The target was a DUF7718 domain-containing protein from Candidatus Hakubella thermalkaliphila, or possibly one domain of it. Its site combined a helical face, bearing both acidic and basic side chains, with neighboring strands and a loop.

Target sequence: MPTQEKWTNRLTHQDRIEVRITKRGKEVLHFSVQYLAEMAGDWKPIMRYDTAHGGPHMDISRPDGTAERRWLKISDPGVALNYAISDIQERWESYRAEYERGRRLK

Starting design, a 66-residue minibinder: NRFALLTEREARRRLRKTERHAKASGPSAEQLRKLEALRERMRRTGGRGFTERDFDSIFFVDESQQ

Here is the predicted structure of the unmutated complex.
Amino acid sequence: MPTQEKWTNRLTHQDRIEVRITKRGKEVLHFSVQYLAEMAGDWKPIMRYDTAHGGPHMDISRPDGTAERRWLKISDPGVALNYAISDIQERWESYRAEYERGRRLK
Amino acid sequence: NRFALLTEREARRRLRKTERHAKASGPSAEQLRKLEALRERMRRTGGRGFTERDFDSIFFVDESQQ
Repeated sequence: MPTQEKWTNRLTHQDRIEVRITKRGKEVLHFSVQYLAEMAGDWKPIMRYDTAHGGPHMDISRPDGTAERRWLKISDPGVALNYAISDIQERWESYRAEYERGRRLK
Repeated sequence: NRFALLTEREARRRLRKTERHAKASGPSAEQLRKLEALRERMRRTGGRGFTERDFDSIFFVDESQQ
């Protein structure tokens, strides 16, 4: 029977990662890993890795409401999950900066 | 910016991370060829001239520029 896990990793007072994982035993079936940043009192979703829509992918949000989707070539959900967490932990400042540039351009 | 040049140190670190993720993923023949090409290029250049996109391409499907 699949189980679900949910946890948050606070990067700073204004930056966090939210993780949701569906497992069967030790096997990862599905996941969502989202980076959120607080801007002007609101938590904004900046980007997300997840396994919806047929496989692992990354969605990068823009302030105008659009998003860019990039599909991962990593077929195993558990490996993709580890990749996603590692990527955000290393590059969240870059993702935030790019989103903030988009806000200035409107 | 995935097109911005990395420092030599950043490029070496990204290669090592890329190798670890590839090993964990059970990489395809195409991914192995790309990884070996990156290793050879790293050796030849000492880590100069790399961008994030060079490493991302191993794990992301190619996308058209819009």

All structures and changes in binding described here were computed, and none was measured. Each trial edited the current lead, initially the starting design, and was compared with it.

## Trial 1

With K17E/F59I/V61R, predicted affinity fell sharply. The variant could not be placed reliably on the target, so its contacts were unknown. In the starting design, binder K17 had formed a salt bridge with target E90, while binder F59 and V61 made backbone hydrogen bonds to target K73 and W71, respectively. Charge repulsion or disturbed backbone pairing may have contributed, but no single edit could be blamed.

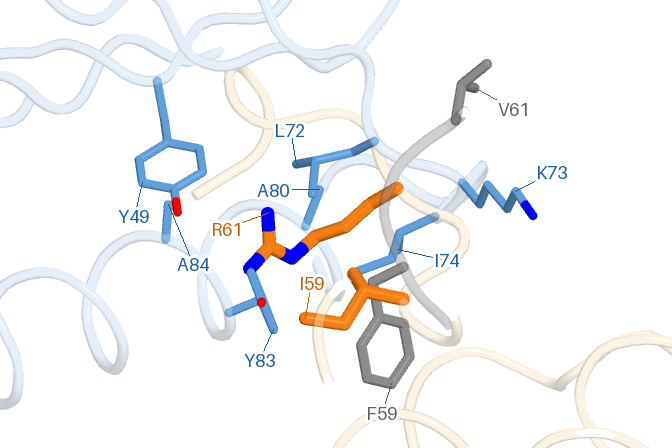
F59I and V61R, overlaid on the earlier pose near target L72, K73, I74 and Y83, with old side chains gray, new ones orange and target residues blue. Dashes in these pictures mark polar contacts in a single prediction; the text follows the consensus of the predictions, so the two can differ.

## Trial 2

R20Q/E52F/F60L was expected to be a much stronger binder and became the current lead. Position 52, in the binder's third helix, traded a salt bridge with target R91 for an aromatic ring lying against target E90, R91 and S94. In the following loop, L60 kept the phenylalanine's contacts with target M58, R70 and L72 but no longer reached Y83. Position 20 made no lasting contact with either side chain.

Elsewhere, binder R14 gained a salt bridge with target D87. The new ring plausibly helped by covering the nonpolar stems of charged side chains, though the gain belonged to the edits as a set.

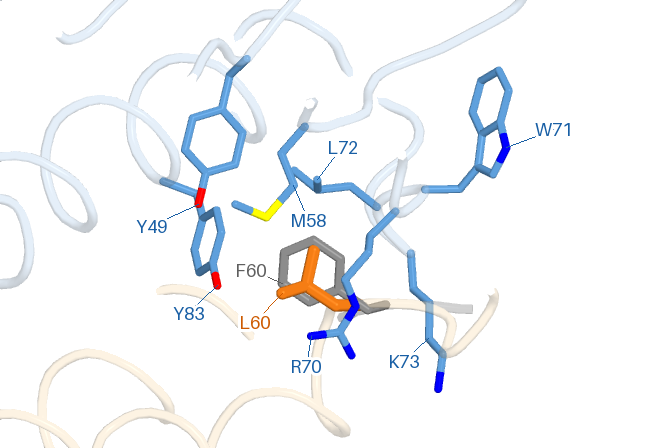
F60L among target M58, R70, L72 and Y83.

## Trial 3

E10Q/R14F/D56E was predicted to impair binding severely. In the binder's first helix, R14 had formed salt bridges with target D87 and E90, whereas phenylalanine merely rested against E90. Binder E56 preserved the aspartate's salt bridges with target R70 and R91, and position 10 stayed out of contact. The lost charge pairs were the most visible suspect, but this trial could not separate the edits.

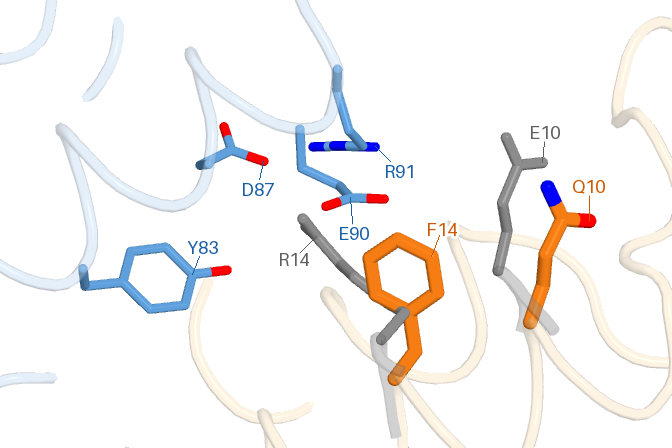
R14F and E10Q, with target Y83, D87, E90 and R91.

## Trial 4

K17I made the design far less likely to bind, by the model. Lysine in the binder's first helix had lain against target E90, while isoleucine only grazed target S86 and E90. A short, branched, uncharged side chain may have suited this polar surface poorly, although the contact change was small for so large an effect.

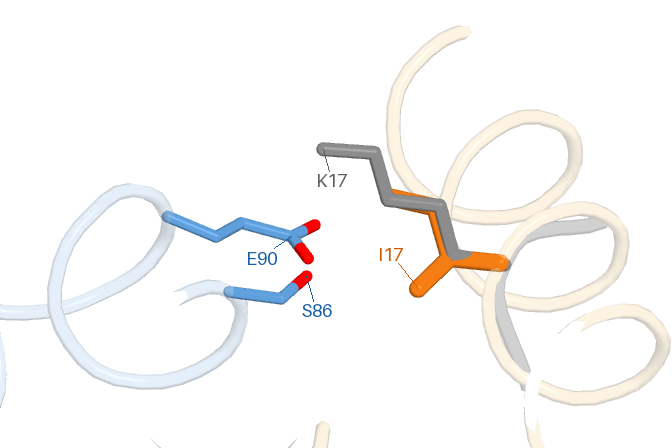
K17I beside target S86 and E90.

## Trial 5

R14F alone was predicted to destabilize the complex greatly. The binder's new ring touched target E90 and R91, but the salt bridges with target D87 and E90 were gone. Removing the arginine also removed a like-charge encounter with target R91, which apparently did not repay the loss.

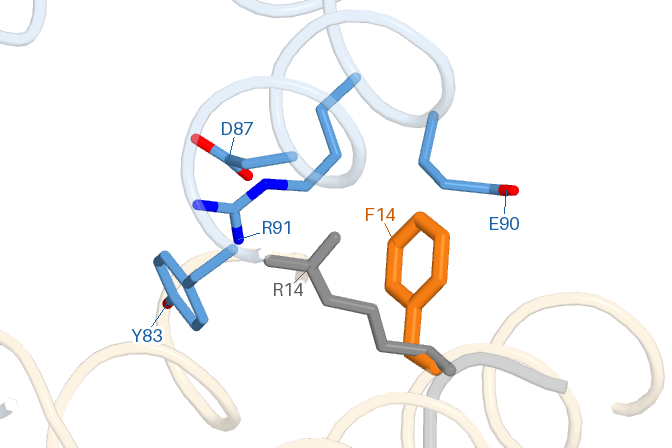
R14F facing target D87, E90 and R91.

## Trial 6

Predicted affinity rose with E63P, and the edit was carried forward in the current lead. Glutamate in the binder's C-terminal loop had only brushed target R69, whereas proline settled against target R70. Binder Q66 also gained contact with target R70 and a hydrogen bond to the backbone of target W71. Because proline restricts backbone motion, it may have held the tail in a shape suited to the target's strand.

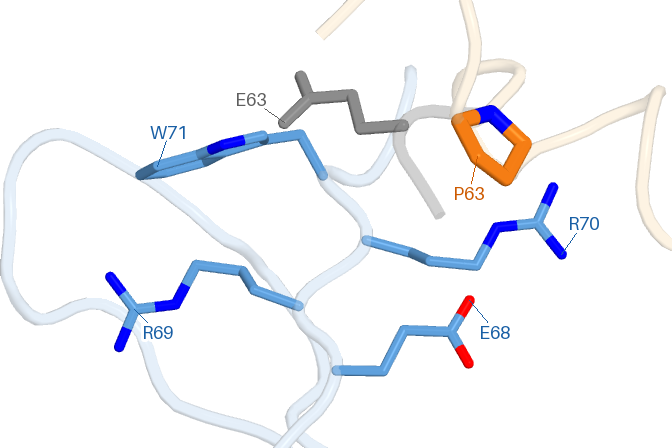
E63P alongside target E68, R69, R70 and W71.

## Trial 7

R14Q was expected to be a far weaker binder. Glutamine made a hydrogen bond to target E90 but could not replace the arginine's salt bridges with target D87 and E90. Binder K17 picked up a salt bridge with that same glutamate without rescuing the design. Polarity alone seemed insufficient at position 14.

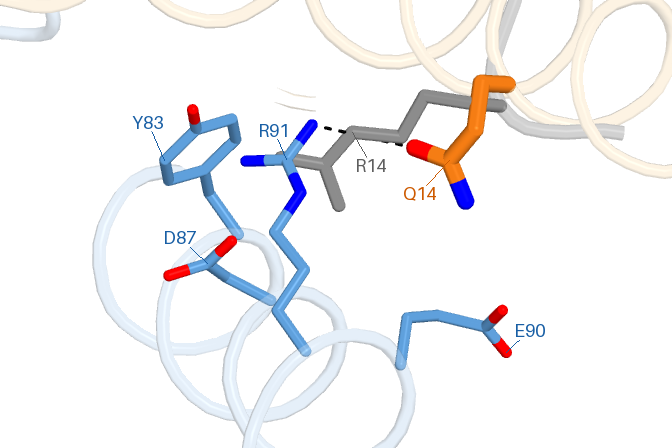
R14Q near target D87, E90 and R91.

## Trial 8

R53E/D56E/L60I brought a steep fall in predicted affinity. In the binder's third helix, R53E turned a like-charge approach to target R70 into a salt bridge, and E56 still paired with target R70 and R91. However, binder I60 lost the leucine's contact with target M58, and binder R14 lost its salt bridge with target D87. An attractive new charge pair did not ensure a better design overall.

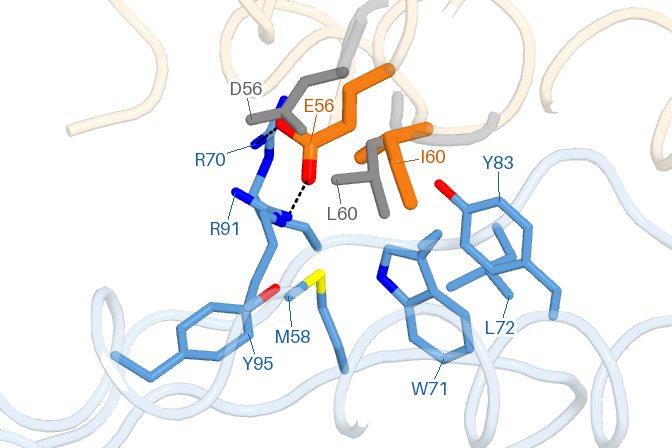
L60I and D56E, with target M58, R70, L72 and R91.

## Trial 9

R14A was predicted to impair binding heavily. Alanine made no lasting contact where the binder's arginine had bridged target D87 and E90. With aromatic, neutral polar and small replacements all faring poorly, the likeliest explanation was that this acidic patch needed a long, positively charged partner.

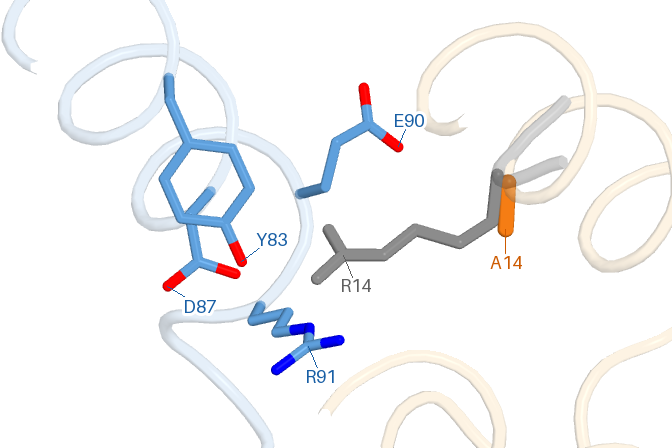
R14A opposite target D87, E90 and R91.

## Trial 10

By the model, R14A/P63L/Q66L was much less likely to bind. The binder adopted a different pose, and none of the new side chains held a contact. Gone were the salt bridges of binder R14, the contact of binder P63 with target R70, and the hydrogen bonds from binder Q66 to the backbone of target R69 and W71. R14A had been costly alone, so the leucines' share was unclear.

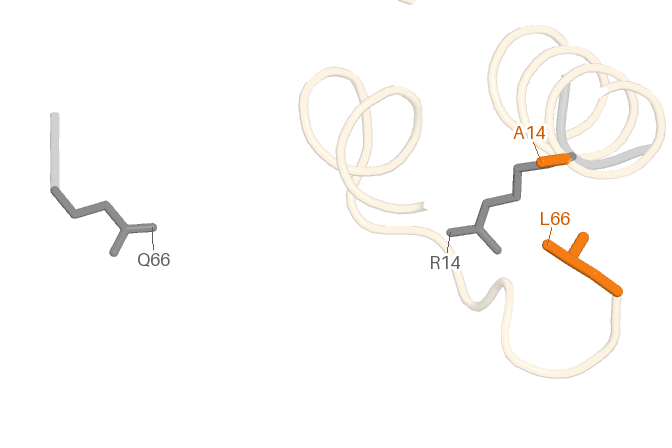
R14A and Q66L, with the old binder overlaid on the new pose and no target residue near enough to draw.

## Trial 11

Q66H lowered predicted affinity. The binder's terminal glutamine had lain against target R70 and W71 while hydrogen bonding to the backbone of target R69 and W71. Histidine kept none of this. Although it can also form hydrogen bonds, its rigid ring probably could not match the reach and geometry of the flexible amide.

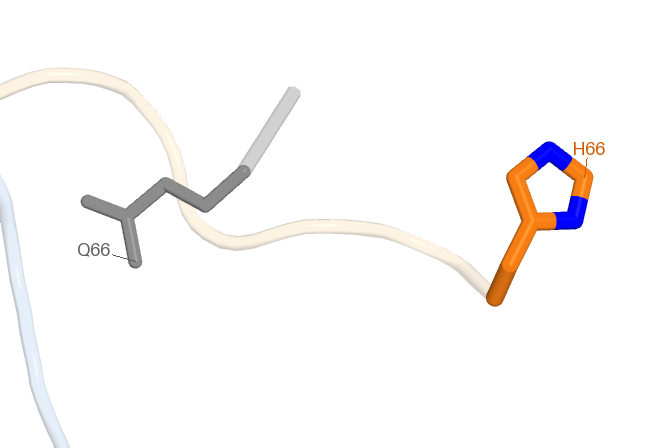
Q66H, with the old binder overlaid on the new pose and no target residue in range.

## Trial 12

A24S/I58L/P63E was predicted to destabilize the complex substantially. Binder S24 still touched target V79, and binder L58, like the isoleucine before it, only skimmed target K73. The restored binder E63 touched target R70 but sat near the like-charged target E68, and binder V61 and Q66 lost hydrogen bonds to target R70 and R69, respectively. This agreed with the earlier benefit of proline, though the other edits may have added to the cost.

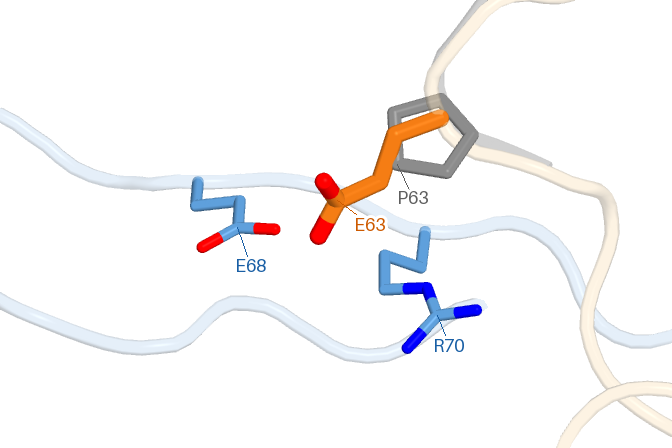
P63E next to target E68 and R70.

## Trial 13

With D56E alone, predicted affinity dropped a long way. Both aspartate and glutamate formed salt bridges with target R70 and R91, and the only loss was the contact of binder F52 with target S94. The contacts did not readily explain the result. Perhaps the extra methylene group shifted the binder's third helix. The edit may also have contributed to the losses in trials 3 and 8.

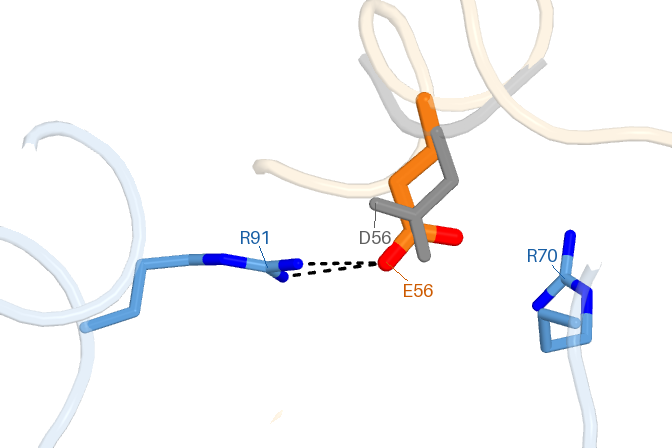
D56E with target R70 and R91.

## Trial 14

E10Q left predicted affinity essentially unchanged, and the current lead was kept. Neither side chain at this position in the binder's first helix held a contact with the target. The edit was therefore probably a bystander in trial 3.

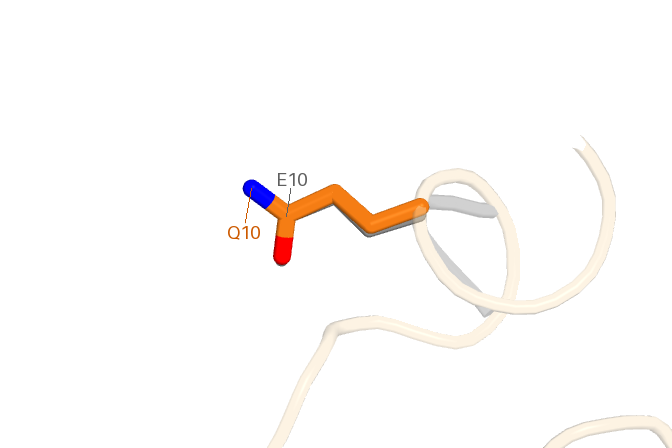
E10Q, with no target residue close enough to draw.

## Trial 15

K17I, now tried with P63 in place, was expected to be a weaker binder. Lysine and isoleucine both made only glancing contact with target S86 and E90, so the contacts offered no explanation. The penalty was smaller than in trial 4 but pointed the same way, possibly reflecting the loss of positive charge near the target's acidic patch.

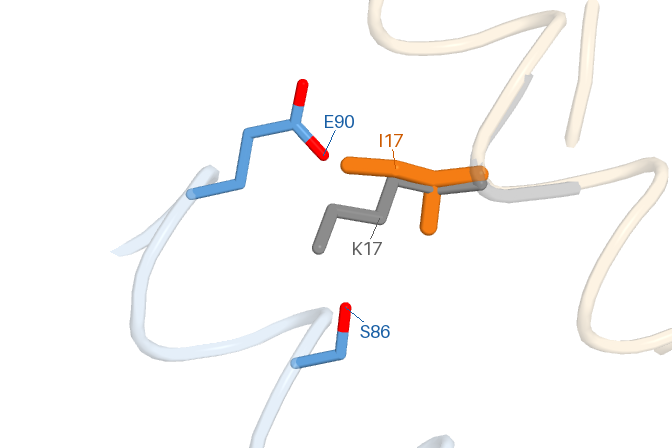
K17I near target S86 and E90.

## Trial 16

R2L/H21M/Q66I was predicted to impair binding considerably. Binder L2 gained contact with target S94 and Y95. In the binder's first helix, M21 touched target V79 and Y83 but lacked the histidine's hydrogen bond to target S86. Binder I66 lost the glutamine's hold on the target's strand. The added nonpolar contacts apparently did not offset the lost hydrogen bonds, although the edits' separate effects were unresolved.

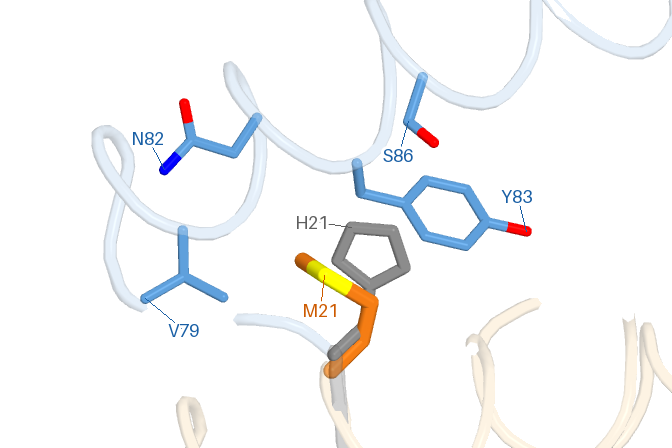
H21M among target V79, N82, Y83 and S86.

## Trial 17

R2P made no appreciable difference to predicted affinity and was not carried forward. Arginine and proline alike only brushed target R101, suggesting that this position at the binder's N-terminus contributed little.

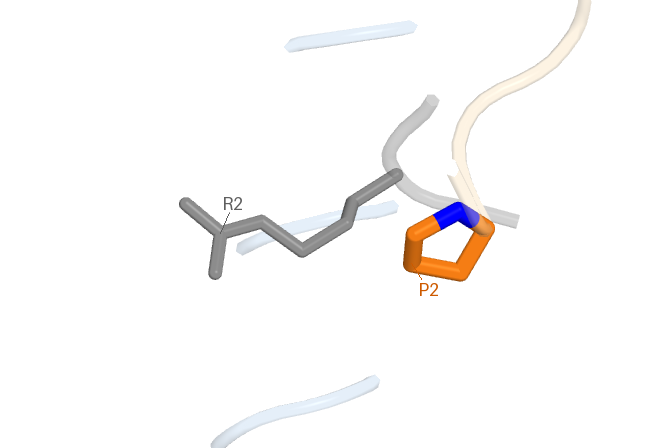
R2P, with the old binder overlaid on the new pose and no target residue nearby.

## What the predictions favored

The best design came from trial 6 and carried R20Q/E52F/F60L/E63P. It was expected to be a much stronger binder than the starting design, and its interface was modelled with confidence.

Final design: NRFALLTEREARRRLRKTEQHAKASGPSAEQLRKLEALRERMRRTGGRGFTFRDFDSIFLVDPSQQ

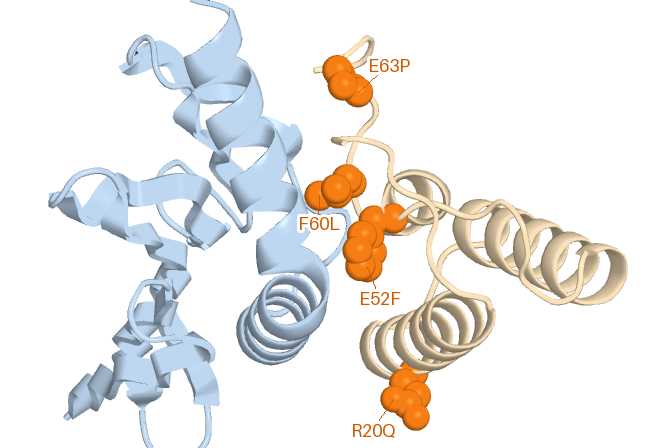
The final complex, with the target pale blue, the binder pale orange and side chains that differ from the start as orange spheres.

On the target's helical face, the predictions favored arginine at binder position 14, pairing with target D87 and E90, and lysine over isoleucine at binder position 17. Target R70 and R91 were better served by aspartate than by glutamate at binder position 56. The favored design also placed binder F52 against target E90, R91 and S94, and binder H21 against target Y83 and S86, though neither position was tested alone.

Along the target's strand and loop, binder F59 and V61 supplied backbone hydrogen bonds, and binder L60 provided nonpolar contact with target M58 and L72. Single edits supported proline at binder position 63 and glutamine at 66, while binder positions 2 and 10 tolerated the changes tried. The predictions argued against removing the positive charge at 14, lengthening the acid at 56, or giving up the tail's hydrogen bonds to the target backbone.